Fitting a minibinder to a sigma-70 region 4 domain-containing protein

The binder covers a largely helical patch of the target, an RNA polymerase sigma-70 region 4 domain-containing protein. A short loop there leads into a helix bearing phenylalanine, leucine and alanine side chains, with polar residues at the edges. All structures and outcomes here come from computational prediction, and none is measured.

Target sequence: MSTYEEVKKHFLCECQSYTYYEQKIAELQRDEAIYPLKAELFLAHADYARRMNYVKDKLSQLDDTTRAMIEYRYIKGFSAEKTSNIVGYAREEIPRKINKNLKKVLTM

Starting binder sequence: SEQALRDATLAFKEVLKDNPTASRIGDVILDNLGKPISNIFAKMLINALMEVAMEEGPVSEELKALREEILASDPITTEQIAEFIQLIAREKQ

Here is the predicted structure of the unmutated complex.
């Protein structure tokens, strides 16, 4: 597996976990209101925020179309067919366009 | 400013180098220099720093008062965070 293929797999896994990280941050903020002097809550919050920021940073470097494809396919978890209907590209073009443009961002 | 926060954090990490939690908090601050800080993230940071200060011995009334002042702020500023960390480092030195 190439270095790009490893980085791509990692990035897309982080995209798939993005809404989970949001939920965990909300839980940690609620727990902080109960137990404010627990540094482990801050450290856990910081780690989830770092993972989300990695996703946001990479998405911000993509064109609007490719970003939407990734958001629907991986963050929202929509099927290839549903994503195709929303973004107006053929199902087959979605993985090609994602791979082409993501490669530029992840191999800089 | 970002430089003041960096300098305060490095001093904090040195003074409390034997505390693994302090070291991890310091690393988080350094990794996030120059990035926007949400008010909730800043509040949780101030409280984490206070816990570490309390683990390392008695805390001054000045530090308690500064914590209350900062937590009442909206928004909490980078300068306030740096001031809090500097005070901890000075008192634990």
């Amino acid at each position: 597996m190439s270095t790009y293929e490893e980085v791509k797999k990692h990035f897309l896994c982080e995209c798939q976990s993005y809404t989970y990280y949001e939920q965990k941050i909300a839980e940690l903020q609620r727990d902080e209101a109960i137990y404010p002097l627990k540094a482990e809550l801050f450290l856990a919050h910081a780690d989830y925020a770092r993972r989300m920021n990695y996703v946001k940073d990479k998405l911000s470097q993509l064109d609007d179309t490719t970003r939407a494809m990734i958001e629907y396919r991986y963050i929202k978890g929509f099927s290839a067919e549903k994503t195709s209907n929303i973004v107006g590209y053929a199902r087959e073009e979605i993985p090609r366009k994602i791979n082409k443009n993501l490669k530029k961002v992840l191999t800089m | 400013s970002e430089q003041a926060l960096r300098d305060a954090t490095l001093a904090f990490k040195e003074v409390l180098k034997d505390n693994p939690t302090a070291s991890r908090i310091g690393d988080v601050i350094l990794d996030n220099l120059g990035k926007p800080i949400s008010n909730i993230f800043a509040k949780m940071l101030i409280n984490a720093l206070m816990e570490v200060a309390m683990e390392e011995g008695p805390v001054s009334e000045e530090l308690k008062a500064l914590r209350e002042e900062i937590l009442a702020s909206d928004p909490i500023t980078t300068e306030q965070i740096a001031e809090f960390i500097q005070l901890i480092a000075r008192e634990k030195q």

The 93-residue binder touches the patch with its second and third helices. Every replacement is made in the binder, and each variant is built from and compared with the incumbent, the best design so far.

Problem. Would V28M, in helix 2, strengthen the binder's grip on the target?

Solution. No, it weakens the predicted grip. Methionine lies against target F42 and A46, just as valine does. The contacts leave the loss unexplained, though a compact side chain may fit this spot better.

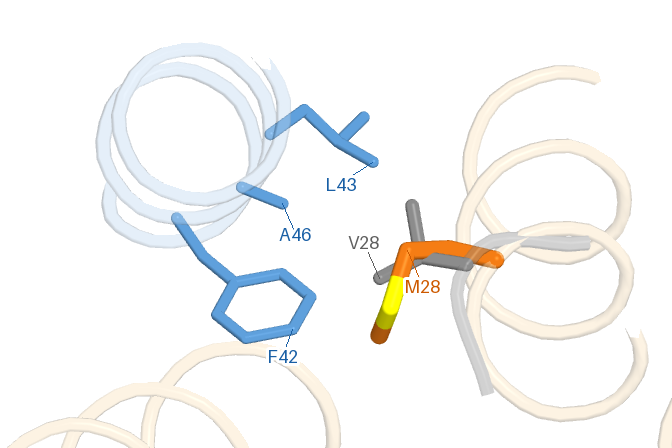
V28M beside target F42, L43 and A46, with the old side chain gray, the new one orange and target residues blue. Here and below, any dashes link polar atoms that lie close in one sampled model; the discussion ignores those that don't recur across predictions.

Problem. How does L45M, in helix 3, affect recognition of the target?

Solution. Predicted recognition improves. Both side chains rest on target F42, so no new partner accounts for the gain. Flexible methionine perhaps settles more easily against the ring. This variant becomes the incumbent.

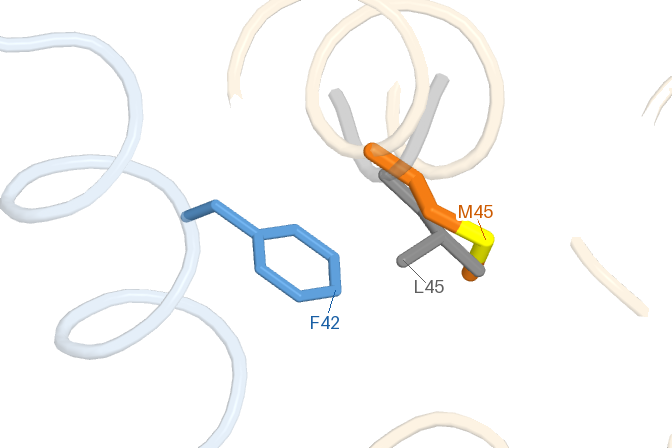
L45M beside target F42.

Problem. How does the variant with F41L and A48S, both in helix 3, compare with the incumbent in affinity?

Solution. Its predicted affinity falls short. Binder F41 touches target F42, H45 and A46, whereas leucine reaches only the first two. Serine keeps alanine's contacts with target A39 and F42 but brings a hydroxyl into nonpolar surroundings. Either replacement could be responsible.

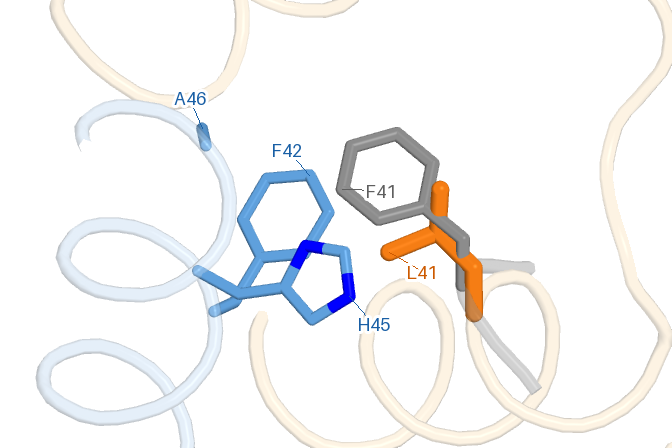
F41L beside target F42, H45 and A46.

Problem. Should I expect A48I to leave binding intact, or change it?

Solution. Expect a change, much for the worse: the prediction no longer places the binder reliably. Alanine's methyl group sits against target A39 and F42, probably with no room for a branched side chain.

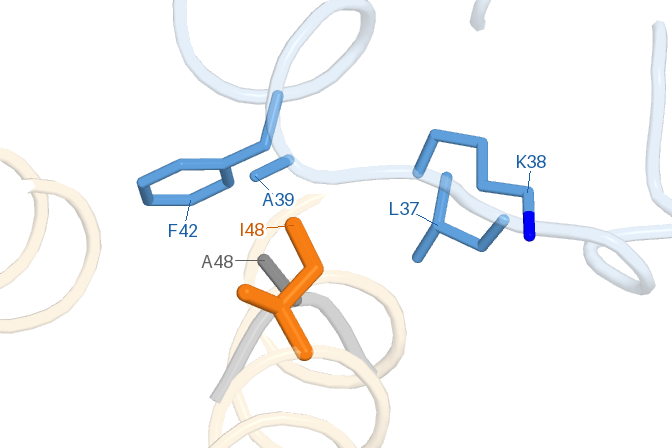
A48I beside target L37, K38, A39 and F42.

Problem. Would A48L with E51K be a step backward?

Solution. Yes, predicted binding worsens greatly, and no convincing complex emerges. Leucine adds bulk at position 48. Further along helix 3, binder E51 lies against target L37 and K38 and hydrogen-bonds to the backbone of K38 and A39. Lysine cannot accept such bonds and would bring like charge near K38. The two effects cannot be separated here.

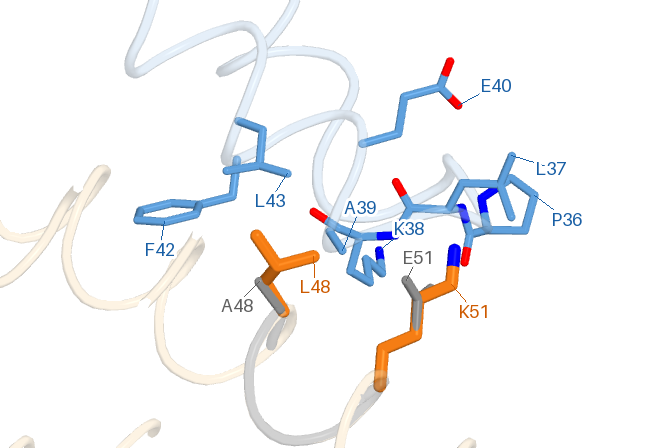
E51K and A48L near target L37, K38, A39 and F42, with the variant laid onto the earlier design's pose.

Problem. Would F41I with M45L strengthen the grip?

Solution. Yes, predicted binding strengthens. Isoleucine keeps only target H45 of phenylalanine's three partners, leucine at 45 still meets target F42, and binder I40 gains a contact with target E32. Because M45L restores the starting residue, this variant differs from the start only by F41I, which therefore accounts for the gain over that design. Removing the ring may let the helix seat better. This is the new incumbent, carrying I41 and L45.

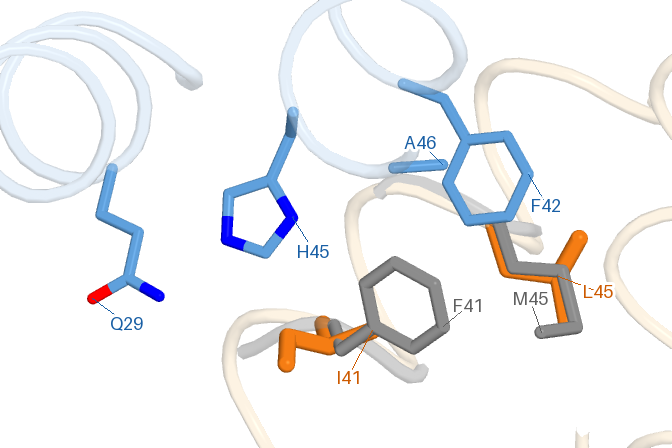
F41I and M45L beside target Q29, F42, H45 and A46.

Problem. What does V28Y do to recognition?

Solution. Predicted recognition suffers badly, leaving the binder's placement uncertain. Tyrosine is probably too large for the space valine fills against target F42 and A46, consistent with the milder loss from methionine.

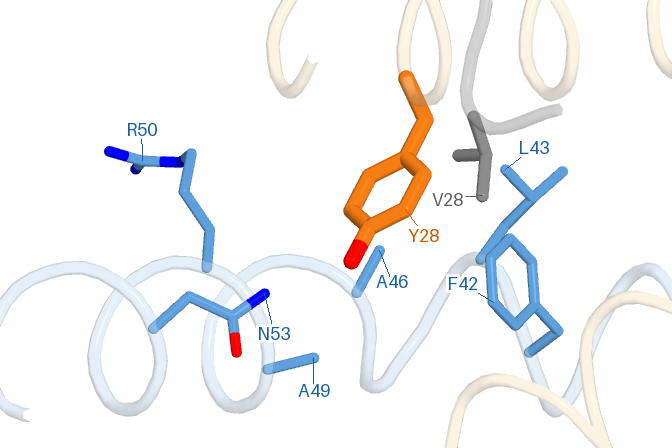
V28Y near target F42, L43, A46 and R50.

Problem. How does the variant with T21I and E51Q compare with the incumbent?

Solution. It falls far short in predicted affinity. In helix 2, binder T21 only grazes target A39 and L43, while isoleucine settles against L43. Glutamine retains glutamate's contacts and backbone hydrogen bonds but lacks its charge, and binder I40 loses target E32. These modest shifts do not clearly explain so large a drop.

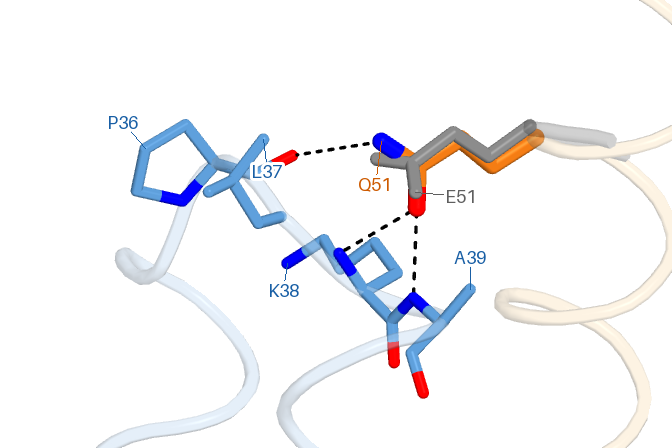
E51Q beside target P36, L37, K38 and A39.

Problem. Should I expect M44I, in helix 3, to leave binding intact?

Solution. No, predicted binding becomes much worse. Methionine spans target E32, L41, F42 and H45, while isoleucine reaches only L41 and F42. The site seems to need a long, flexible side chain, and hydrophobicity alone is not enough.

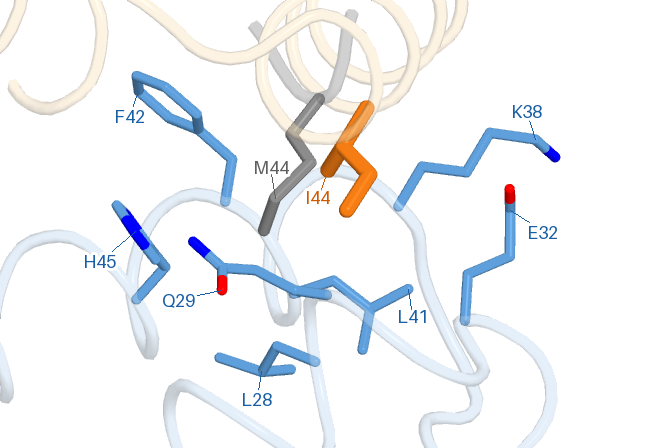
M44I beside target E32, L41, F42 and H45.

Problem. Would E55Q in helix 3 with T78D in helix 5 be a step backward?

Solution. Yes, a large one in the prediction. Neither original residue touches the target consistently, yet the binder adopts a different pose, with Q55 against target Y54 and D78 still without a steady partner. The contacts do not reveal which replacement prompts the move.

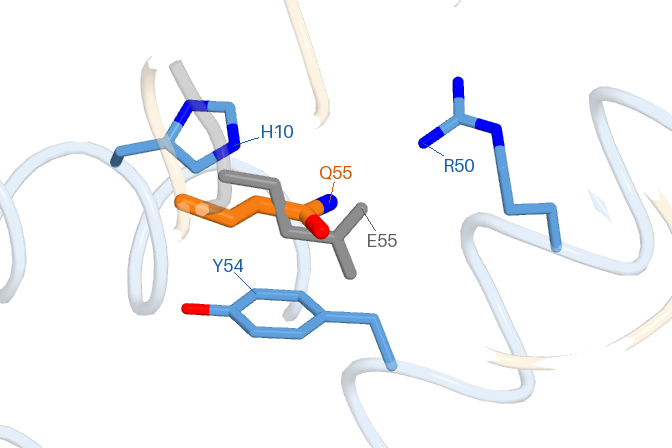
E55Q near target H10, R50 and Y54, with the old binder laid onto the new pose.

Problem. Would R24S, in helix 2, strengthen the grip?

Solution. No, the predicted grip weakens sharply. Serine still touches target L43, but binder I40 loses target E32. Arginine's long side chain may cover L43 better. Its charge may also help, although the salt bridge it makes with target E40 in the starting design is not seen in the incumbent.

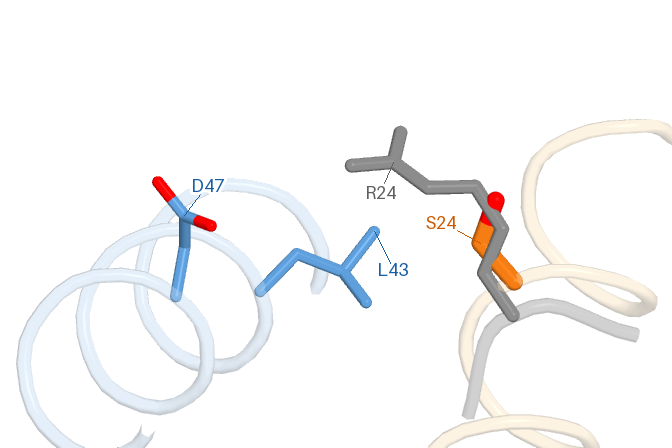
R24S beside target L43 and D47.

Problem. How do V28M and A48Q together affect recognition?

Solution. Predicted recognition suffers severely, with no dependable bound arrangement. Both replacements enlarge residues that touch target F42. V28M alone costs less in the starting design, so crowding by glutamine is a plausible contributor, though it is not isolated.

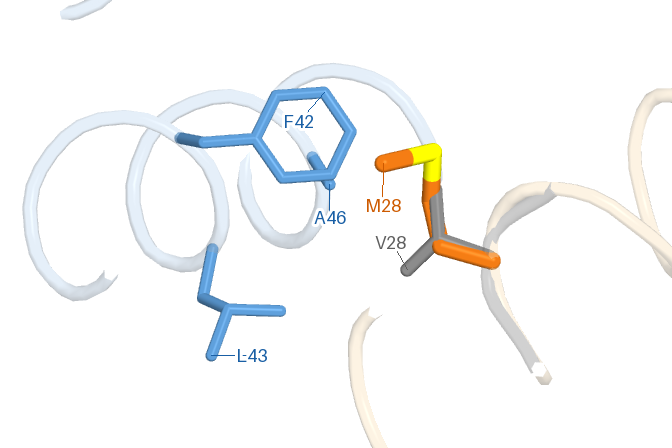
V28M near target F42, L43 and A46, with the variant laid onto the earlier design's pose.

Problem. How does A48L alone compare with the incumbent?

Solution. It falls far short, and the prediction again finds no reliable placement. Leucine does this without E51K, supporting the inference that little more than a methyl group fits against target A39 and F42.

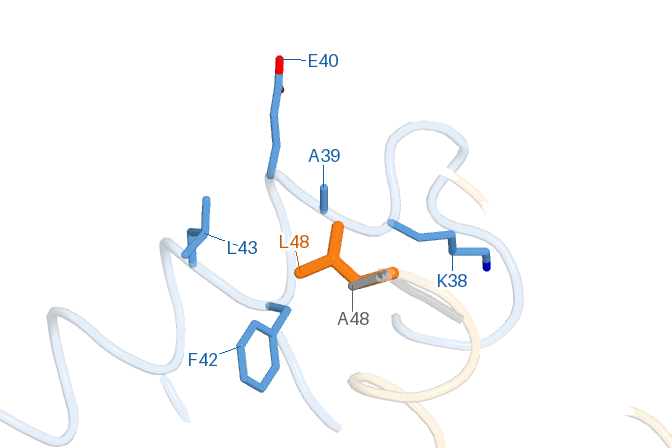
A48L near target K38, A39, F42 and L43, with the variant laid onto the earlier design's pose.

Problem. Should I expect E51W to leave binding intact, or change it?

Solution. It changes predicted binding, much for the worse. Tryptophan lies against target L37 and A39 but gives up both backbone hydrogen bonds. Binder N47 and M50 gain target L37, while binder N47 loses target K38 and binder I40 loses target E32. Extra nonpolar contact apparently cannot replace the polar anchor.

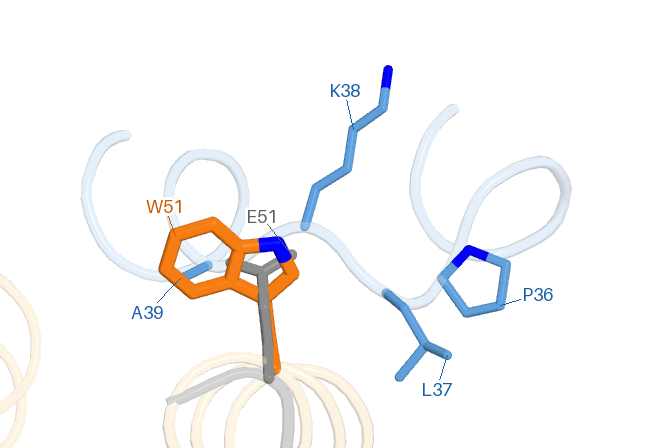
E51W beside target P36, L37, K38 and A39.

Problem. Would T21I with I41R be a step backward?

Solution. Yes, predicted binding worsens greatly. Binder I21 meets target L43, and arginine touches target A46 as well as H45. Binder N47 shifts from target K38 to P36 and L37, and binder M50 also gains L37. Meanwhile, binder I40 loses target E32, and binder E51 loses its bond to the target's K38 backbone. Helix 3 seems to sit differently, but neither replacement can be singled out.

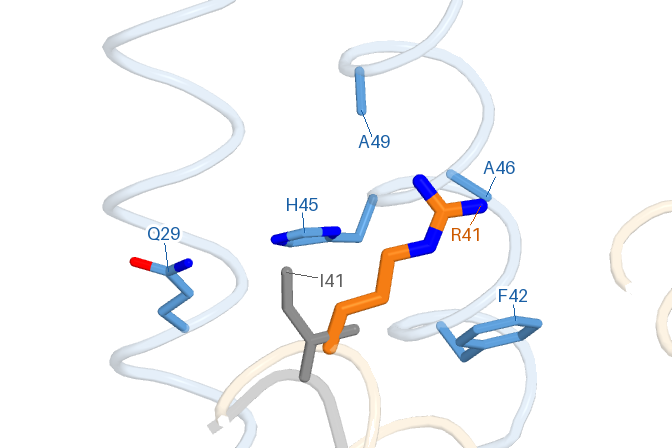
I41R beside target F42, H45, A46 and A49.

Problem. Would L45G strengthen the grip?

Solution. No, the predicted grip weakens. Glycine scarcely reaches target F42, which leucine rests on, and binder I40 loses target E32. Lost nonpolar cover and glycine's tendency to loosen helices are both plausible causes.

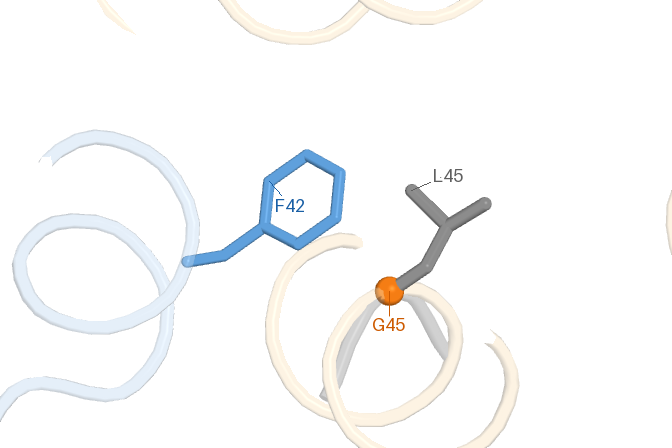
L45G beside target F42.

Problem. What does E51Q alone do to recognition?

Solution. Predicted recognition suffers. Glutamine keeps its contacts with target L37 and K38 and its bond to the A39 backbone, but loses the bond to the K38 backbone. Binder I40 also loses target E32. Charged glutamate is probably the better acceptor for this loop. The drop is smaller than with T21I included, suggesting that T21I adds a cost in that pair.

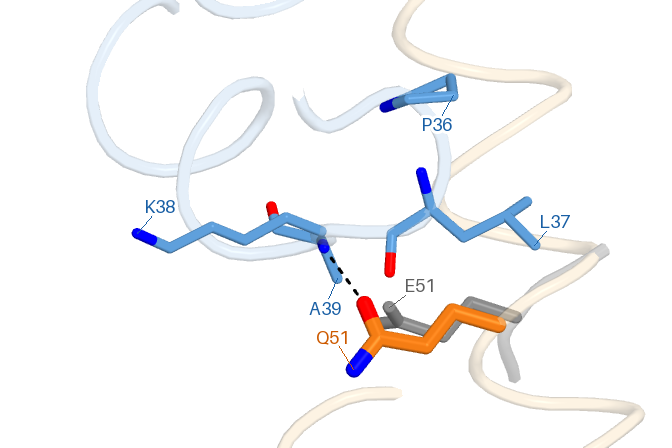
E51Q beside target P36, L37, K38 and A39.

The best design overall is the starting binder with F41I alone. Its interface is predicted with confidence, and its computed binding is far better than that of the start.

Final binder sequence: SEQALRDATLAFKEVLKDNPTASRIGDVILDNLGKPISNIIAKMLINALMEVAMEEGPVSEELKALREEILASDPITTEQIAEFIQLIAREKQ

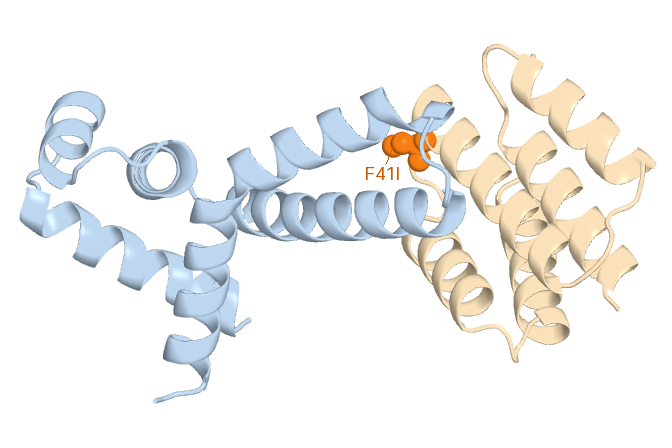
The whole final complex, with the target pale blue, the binder pale orange and the side chain that differs from the start as orange spheres.

The predictions favor a close nonpolar fit around target F42, supplied by binder I25, V28, M44, L45 and A48. Position 28 does best with compact valine, 48 with tiny alanine, and 44 with long, flexible methionine. Position 45 takes leucine or methionine, the latter tried only alongside binder F41. At 41, isoleucine against target H45 is preferred to phenylalanine, despite touching fewer residues.

At the edges, the predictions favor binder E51 bonded to the backbone of target K38 and A39, and binder R24 over target L43. Contact between binder I40 and target E32 accompanies the best design and vanishes in many poorer ones, though it may only be a sign of good seating. They disfavor added bulk at 28 or 48, shorter side chains at 24, 44 or 45, and loss of the glutamate at 51.